The target is UniProt Q2FT37, whose sequence marks it as an archaeal ribosomal protein of the S4e family. The site spans short helices, strands and connecting loops, and the binder is an antibody Fv.

Target sequence: MGHHLKRVVSPKSWGIPRKTDKFVTKTSPGPHNKNALPIVVWARDQMGIVRNMKEAKHVLREREIIVNGRPVRHPDMGIGIFDIVSIPKSGKHYRILRDKKGRHVTIPIDEDAASSRLVKITNKTIVKGGRIQLNLRDGSNVLTDKQYKSGDSIVLSLKEGQKNEIIDHFPFQPGNMAMIIGGKHSGVVGRIIEHIPVPGSLPNRVILKDESSGESFETIDEYVVMVGRESPAIDRWGIEE

Starting design: VH: QVQLVQSGAEVKKPGASVKVSCKASGYTFTDYEMHWVRQAPGQGLEWVGWINPWSGGTFYAQKFQGRVTMTRDTSISTAYMELSRLRSDDTAVYYCAREYDVNRGYMDYWGRGTLVTVSS VL: QAVLTQPPSVSGAPGQRVTISCTGSSSNIGADYDVHWYQQLPGTAPKLLIYGNSNRPSGVPDRFSGSKSGTSASLAITGLQAEDEADYYCQSYDRSLSGFVFGGGTQLTVL

Structure prediction before any mutation:
Amino acid sequence: MGHHLKRVVSPKSWGIPRKTDKFVTKTSPGPHNKNALPIVVWARDQMGIVRNMKEAKHVLREREIIVNGRPVRHPDMGIGIFDIVSIPKSGKHYRILRDKKGRHVTIPIDEDAASSRLVKITNKTIVKGGRIQLNLRDGSNVLTDKQYKSGDSIVLSLKEGQKNEIIDHFPFQPGNMAMIIGGKHSGVVGRIIEHIPVPGSLPNRVILKDESSGESFETIDEYVVMVGRESPAIDRWGIEE
Amino acid sequence: QVQLVQSGAEVKKPGASVKVSCKASGYTFTDYEMHWVRQAPGQGLEWVGWINPWSGGTFYAQKFQGRVTMTRDTSISTAYMELSRLRSDDTAVYYCAREYDVNRGYMDYWGRGTLVTVSS
Amino acid sequence: QAVLTQPPSVSGAPGQRVTISCTGSSSNIGADYDVHWYQQLPGTAPKLLIYGNSNRPSGVPDRFSGSKSGTSASLAITGLQAEDEADYYCQSYDRSLSGFVFGGGTQLTVL
């Protein structure tokens, strides 16, 4: 596994213009699923802030890119929806979202918006000592004494001294707002109507009402991320309709 | 050699809009973020916002949110800033300025500026 | 009011040393954001003078130097020359405003 850069290597510090080639960066394992975007693809291809792998490795070695409050060291580390990507030296912050076609999009955000992140609870584990470990969609986990359920979303602080504190909670329940992150309805914001458990290995079904069209649709619970309670979440997370 | 050539001076009435252009040459336009900075007569520098010409992403100072729109046309290496609902205190020289290197937070080349005068 | 405070003016005789202060706060310089300096000659656009607190771009004489400590930064000009007569601005980033900020500017007069 590796990332192959086809662009001509030319650090900006040498004062020569960058050149553009087409390169394919291979999908890498990461905290997100197979839809994860390697940080080097984001930086080079989506944002144009580095020209090639050599420049990307330099930027990462200097700890110039922060994802969800932690410096990124490897150019093949995956990022995904709702991740916070920061470039501290210039004070630039971004949230990763998806468009209606399921493609990653990046929106610039201010300091306040960059101080927390939205994440879905995929399951929970009782650890020794009776504490609850919430296992999150991005592969991270959080210990808590409070009751949360699989399918809920939590908001985690990224502020110094408060990292990973749960500062908000959006239950997976009828009436609350969700964003769809996969399948043909990717990018749709809808209100939960019904959760339909399915026995066996098949995915559970979720019925939602599309807030923009007013029409109901069905998806699987894996694709549902809660983004608010009864109020629309569009402005809070920068989600386009 | 890097050059940023801006559009000519403008005179506008309150309530109108103005669109200032900044044409880049001597470097790859999409490799560097572009800032807009203004300077009222006899006053200091005030940051307006930036645009990433590769992605088209923008970020505006809070003071200008809702009144400023930054765009670019990569085919002619040109950035634009449009300011709407002009007031007399928008009278200023408006500069475009290139951000050096990988988002280092400083401007290494500046345009000569565009005077926008807002008067009745 | 400028977020970064500079003296409105300073003066010095040719050959002397002058310093220009740039005082910020815990939301900008004190949060370890870099300070950059620009020179603006009368009737011209600003020109980058110092970046990353203390680095000189190519073509800037070594008599210009910068430093940063705590919530403040300083620009020093030694061997003052007549062509140094200009306005000088510091610049940083402020996390409470989520934006780039400039000092109010300092007019340097060479006597």

Numbering runs sequentially along each chain and follows no antibody scheme. The site takes in target R44 to I49, R51, V59, E64, I87 to Y94 and P108 to E111. All structures and effects on binding here come from a model's predictions, and none is measured.

## Round 1: heavy-chain F59L

Can leucine stand in for an aromatic ring in CDR-H2?

Result: F59L ranks far below the starting design, which remains the running best. Heavy-chain F59 rests against target I109 and D110, whereas the leucine variant cannot be placed reliably on the target. A flat ring probably covers this loop better than a smaller, branched side chain.

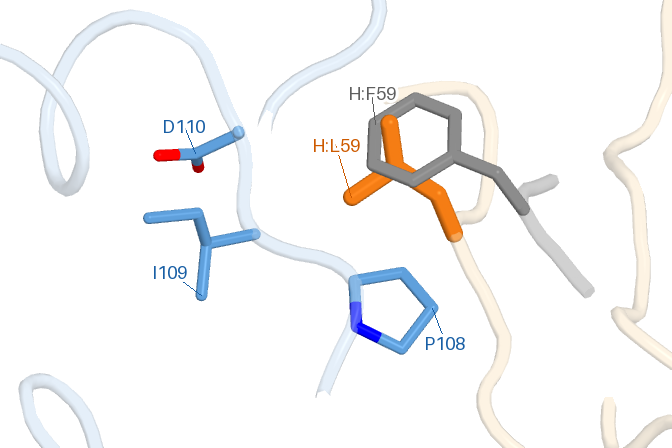
Heavy-chain F59L beside target P108, I109 and D110, with the old side chain gray, the new one orange and target residues blue. Here and below, any dashes link polar atoms that lie close in one sampled model; some don't hold up in repeat predictions, and the text doesn't count them.

## Round 2: heavy-chain T58R

What happens when the neighboring CDR-H2 threonine becomes a long, positive arginine?

Result: T58R is expected to reduce affinity sharply and is dropped. The threonine only grazes target P108, and the variant has no dependable binding geometry. So faint a contact does not explain the loss, though arginine might disturb the adjacent heavy-chain F59.

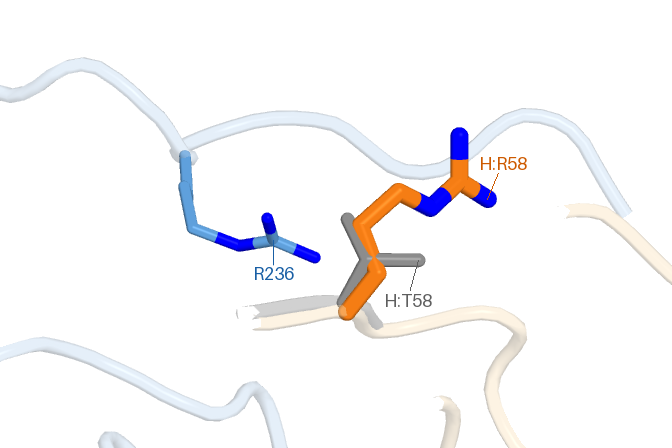
Heavy-chain T58R with target R236, the old binder overlaid on the new pose.

## Round 3: heavy-chain E99W

How does trading a negative charge for aromatic bulk affect CDR-H3?

Result: E99W underperforms badly in silico, so glutamate stays. Heavy-chain E99 forms a salt bridge with target K92, and with tryptophan the model finds no convincing complex. Both the missing charge and the added bulk could be responsible.

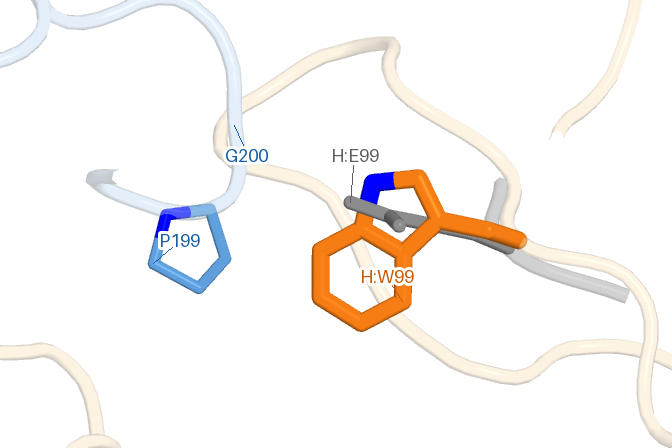
Heavy-chain E99W with target P199 and G200, the old binder overlaid on the new pose.

## Round 4: light-chain Y33D

What follows when a CDR-L1 tyrosine becomes a small, acidic aspartate?

Result: By the model, Y33D is far less likely to bind, and it is discarded. The tyrosine just brushes target P88 and E111, and the variant's placement is uncertain. Repulsion from target E111 or lost support for nearby binder loops is plausible, but the contacts establish neither.

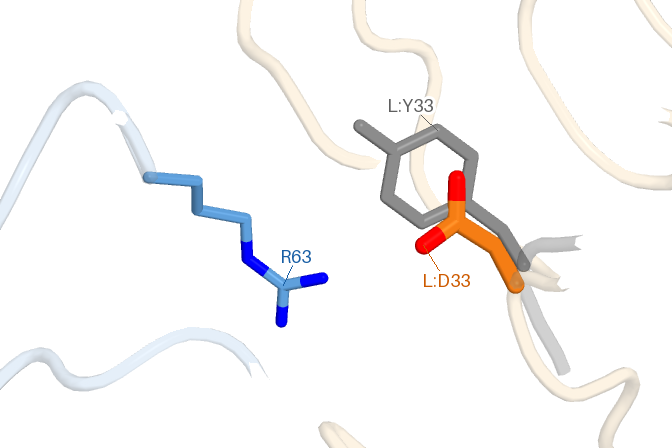
Light-chain Y33D with target R63, the old binder overlaid on the new pose.

## Round 5: heavy-chain E33I

Does hydrophobic isoleucine suit this CDR-H1 position?

Result: E33I ranks far lower, leaving the running best unchanged. Heavy-chain E33 lies against target K92 and pairs with its charge. Isoleucine cannot make that salt bridge, and no trustworthy complex emerges. Together with round 3, this suggests that the lysine needs both acidic partners.

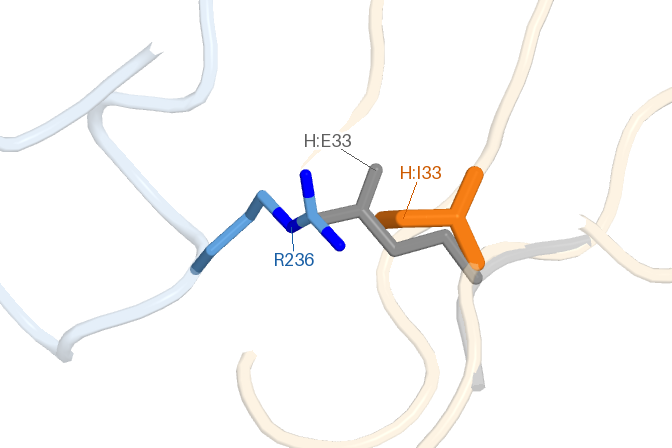
Heavy-chain E33I with target R236, the old binder overlaid on the new pose.

## Round 6: light-chain F100Y

What does adding a hydroxyl to this CDR-L3 ring do?

Result: F100Y is expected to enhance affinity and becomes the running best. Phenylalanine simply rests on target S90, while tyrosine hydrogen-bonds to its backbone. Keeping the ring while satisfying a backbone polar group probably accounts for the gain. Elsewhere, heavy-chain R104 loses a salt bridge with target E64 but also moves clear of the like-charged target K89.

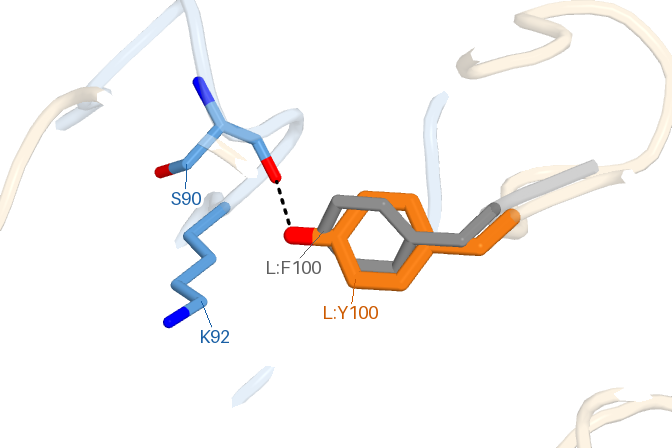
Light-chain F100Y beside target S90 and K92.

## Round 7: heavy-chain W54Q

Can neutral, polar glutamine replace this CDR-H2 tryptophan?

Result: W54Q falls far short of the running best in silico and is set aside. Tryptophan covers target D45, M47 and G48 and hydrogen-bonds to the D45 backbone. With glutamine the model cannot settle on a binding mode, perhaps because the smaller side chain covers too little of this patch.

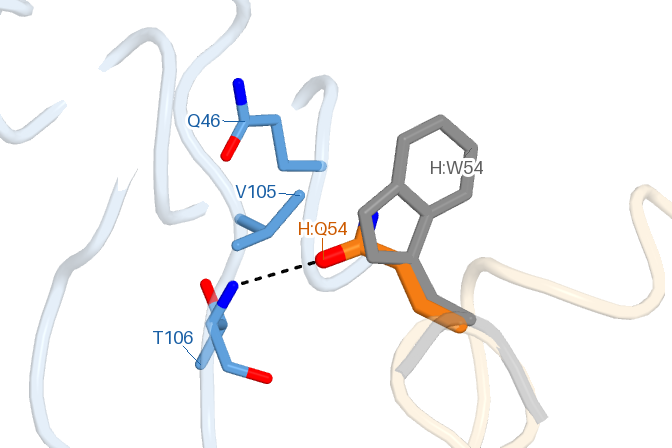
Heavy-chain W54Q with target Q46, V105 and T106, the old binder overlaid on the new pose.

## Round 8: light-chain S98Y

How does CDR-L3 respond when serine grows into tyrosine?

Result: A large drop in affinity is predicted, so serine is retained. It nestles against target D110 and E111, with a hydrogen bond to the E111 backbone. The variant yields no reliable arrangement. Tyrosine carries its hydroxyl much farther out, and its ring probably does not fit such close quarters.

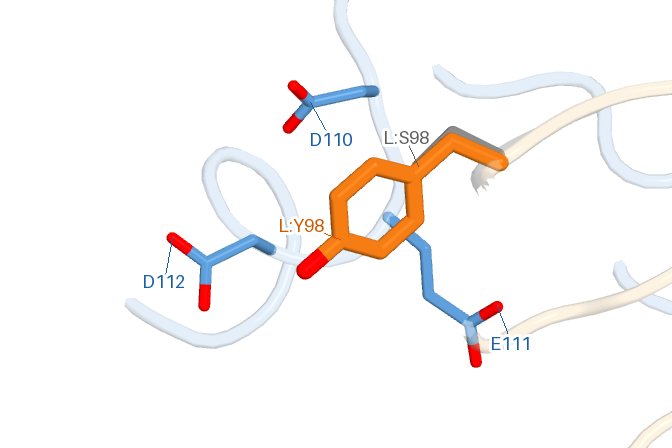
Light-chain S98Y beside target D110, E111 and D112.

## Round 9: heavy-chain W54R

Can positively charged arginine replace the tryptophan from round 7?

Result: W54R outperforms the running best in silico and is carried forward with light-chain F100Y. Arginine gives up the contacts with target D45, keeps M47 and G48, and adds Q46. Heavy-chain D31 and Y32 also gain contacts with target R51.

An aromatic ring thus seems unnecessary here. Arginine reaches farther than glutamine, which may let it cover the patch, and its charge may suit the end of the target helix, although no salt bridge appears.

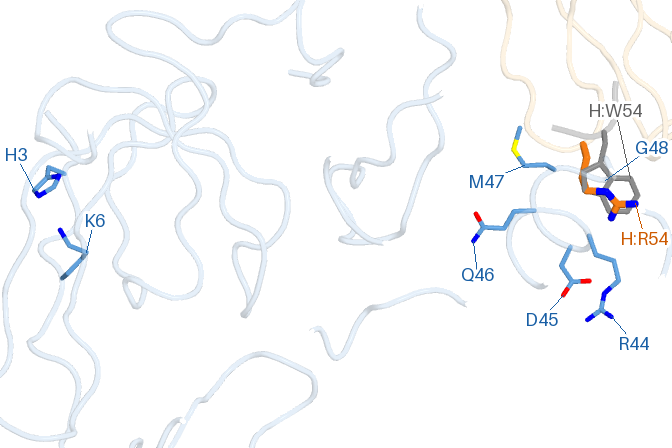
Heavy-chain W54R beside target H3, K6 and R44 to G48.

## Round 10: heavy-chain W50Y

What comes of exchanging one aromatic residue for another in CDR-H2?

Result: W50Y ranks far lower and is not kept. Tryptophan spans target K92, Y94 and P108, but tyrosine reaches only K92. Despite some gains elsewhere, heavy-chain E33 stops packing against target K92, and light-chain Y93 loses its hydrogen bond to target E111. The broader ring system appears to hold this region together.

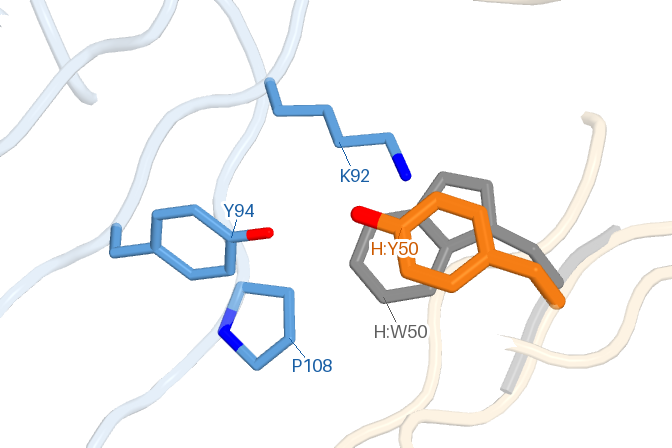
Heavy-chain W50Y beside target K92, Y94 and P108.

## Round 11: heavy-chain N103I

Does hydrophobic isoleucine suit this CDR-H3 position?

Result: N103I ranks slightly higher and joins the running best. Just before this substitution, asparagine hydrogen-bonds to target E64 and touches E64 and I87. Isoleucine loses that bond but keeps the packing, adds target V59 and makes a main-chain hydrogen bond with the target S90 backbone.

Better hydrophobic fit may narrowly outweigh the lost polar contact. Other changes could contribute, including a new salt bridge from heavy-chain D31 to target R51.

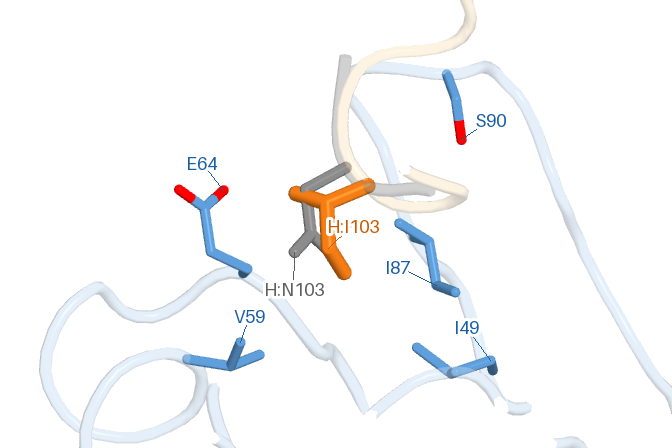
Heavy-chain N103I beside target I49, V59, E64, I87 and S90.

## Round 12: heavy-chain E99D and V102T

What if CDR-H3 receives both a shorter acid and a polar counterpart of valine?

Result: The pair ranks about level with the running best and is not adopted. Aspartate preserves the salt bridge with target K92. Threonine, like valine, touches target I49 and K92 and bonds to S90 through its own backbone. Conserved charge and shape probably explain the tie, though neither substitution is tested alone.

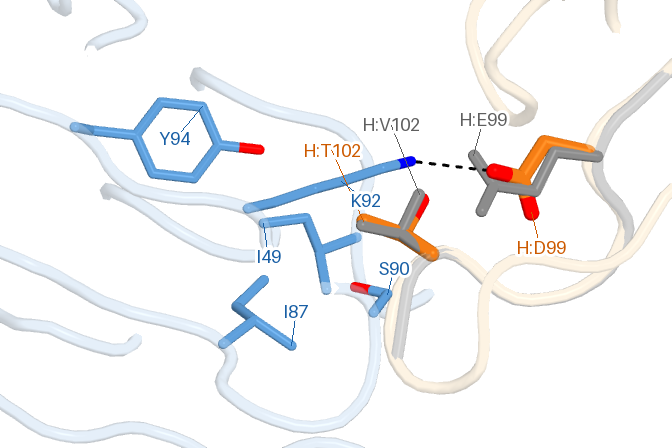
Heavy-chain E99D and V102T beside target I49, I87, S90, K92 and Y94.

## Round 13: heavy-chain W50I and F59H

How does CDR-H2 fare with isoleucine for tryptophan and histidine for phenylalanine?

Result: The model rates this variant far less likely to bind, and the running best stands. Tryptophan packs against target K92 and P108, whereas isoleucine scarcely reaches K92. Of phenylalanine's partners, target P108, I109 and D110, histidine keeps only D110. The binder also shifts on the target. Lost hydrophobic coverage would fit rounds 1 and 10, but the effect cannot be assigned to either substitution.

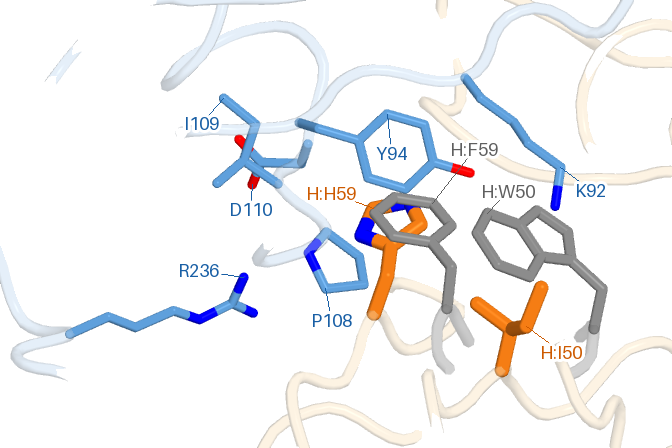
Heavy-chain W50I and F59H with target K92, Y94, P108 to D110 and R236.

## Round 14: heavy-chain S55I

What does a larger, nonpolar side chain do in place of this CDR-H2 serine?

Result: Predicted affinity is essentially unchanged, so serine stays. It skims target Q46 and M47, while isoleucine sits against M47. Losses elsewhere, including the salt bridge between heavy-chain D31 and target R51, may cancel the added packing.

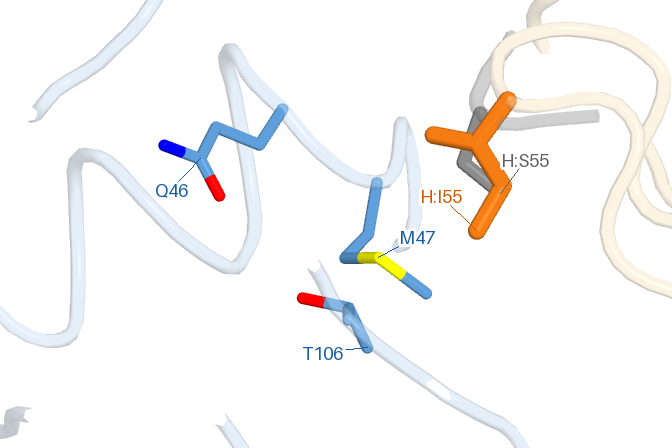
Heavy-chain S55I beside target Q46, M47 and T106.

## The overall best

The best design combines light-chain F100Y with heavy-chain W54R and N103I. It ranks far above the start, and its interface is predicted with confidence.

Final design: VH: QVQLVQSGAEVKKPGASVKVSCKASGYTFTDYEMHWVRQAPGQGLEWVGWINPRSGGTFYAQKFQGRVTMTRDTSISTAYMELSRLRSDDTAVYYCAREYDVIRGYMDYWGRGTLVTVSS VL: QAVLTQPPSVSGAPGQRVTISCTGSSSNIGADYDVHWYQQLPGTAPKLLIYGNSNRPSGVPDRFSGSKSGTSASLAITGLQAEDEADYYCQSYDRSLSGYVFGGGTQLTVL

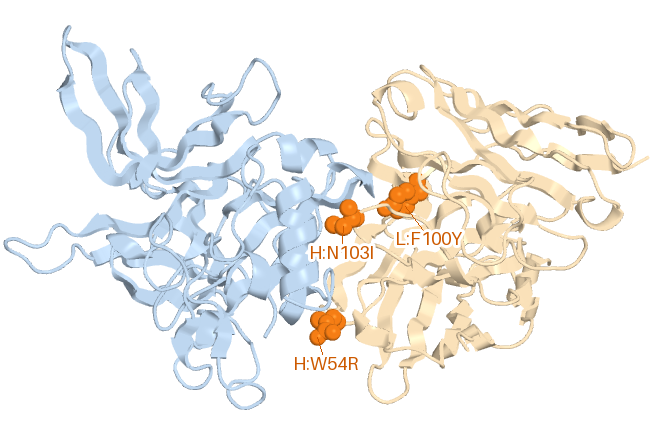
The final complex, with the target pale blue, the binder pale orange and side chains that differ from the start as orange spheres.

## What this target wants

The predictions favor surrounding target K92 with acids at heavy-chain 33 and 99 and a broad tryptophan at heavy-chain 50. Along target P108 to E111, they favor phenylalanine at heavy-chain 59 and a small hydrogen-bonding serine at light-chain 98, with light-chain Y93 also engaging E111.

They prefer tyrosine at light-chain 100 for the target S90 backbone, arginine at heavy-chain 54 across target Q46 to G48 and, slightly, hydrophobic isoleucine at heavy-chain 103 against target V59 and I87. Heavy-chain S55I and the conservative E99D and V102T pair appear tolerated.

The model disfavors removing the acids around target K92, shrinking the aromatics at heavy-chain 50 and 59, glutamine at heavy-chain 54 and bulk at light-chain 98. It also disfavors heavy-chain T58R and light-chain Y33D, so a position with little target contact is not necessarily free to change.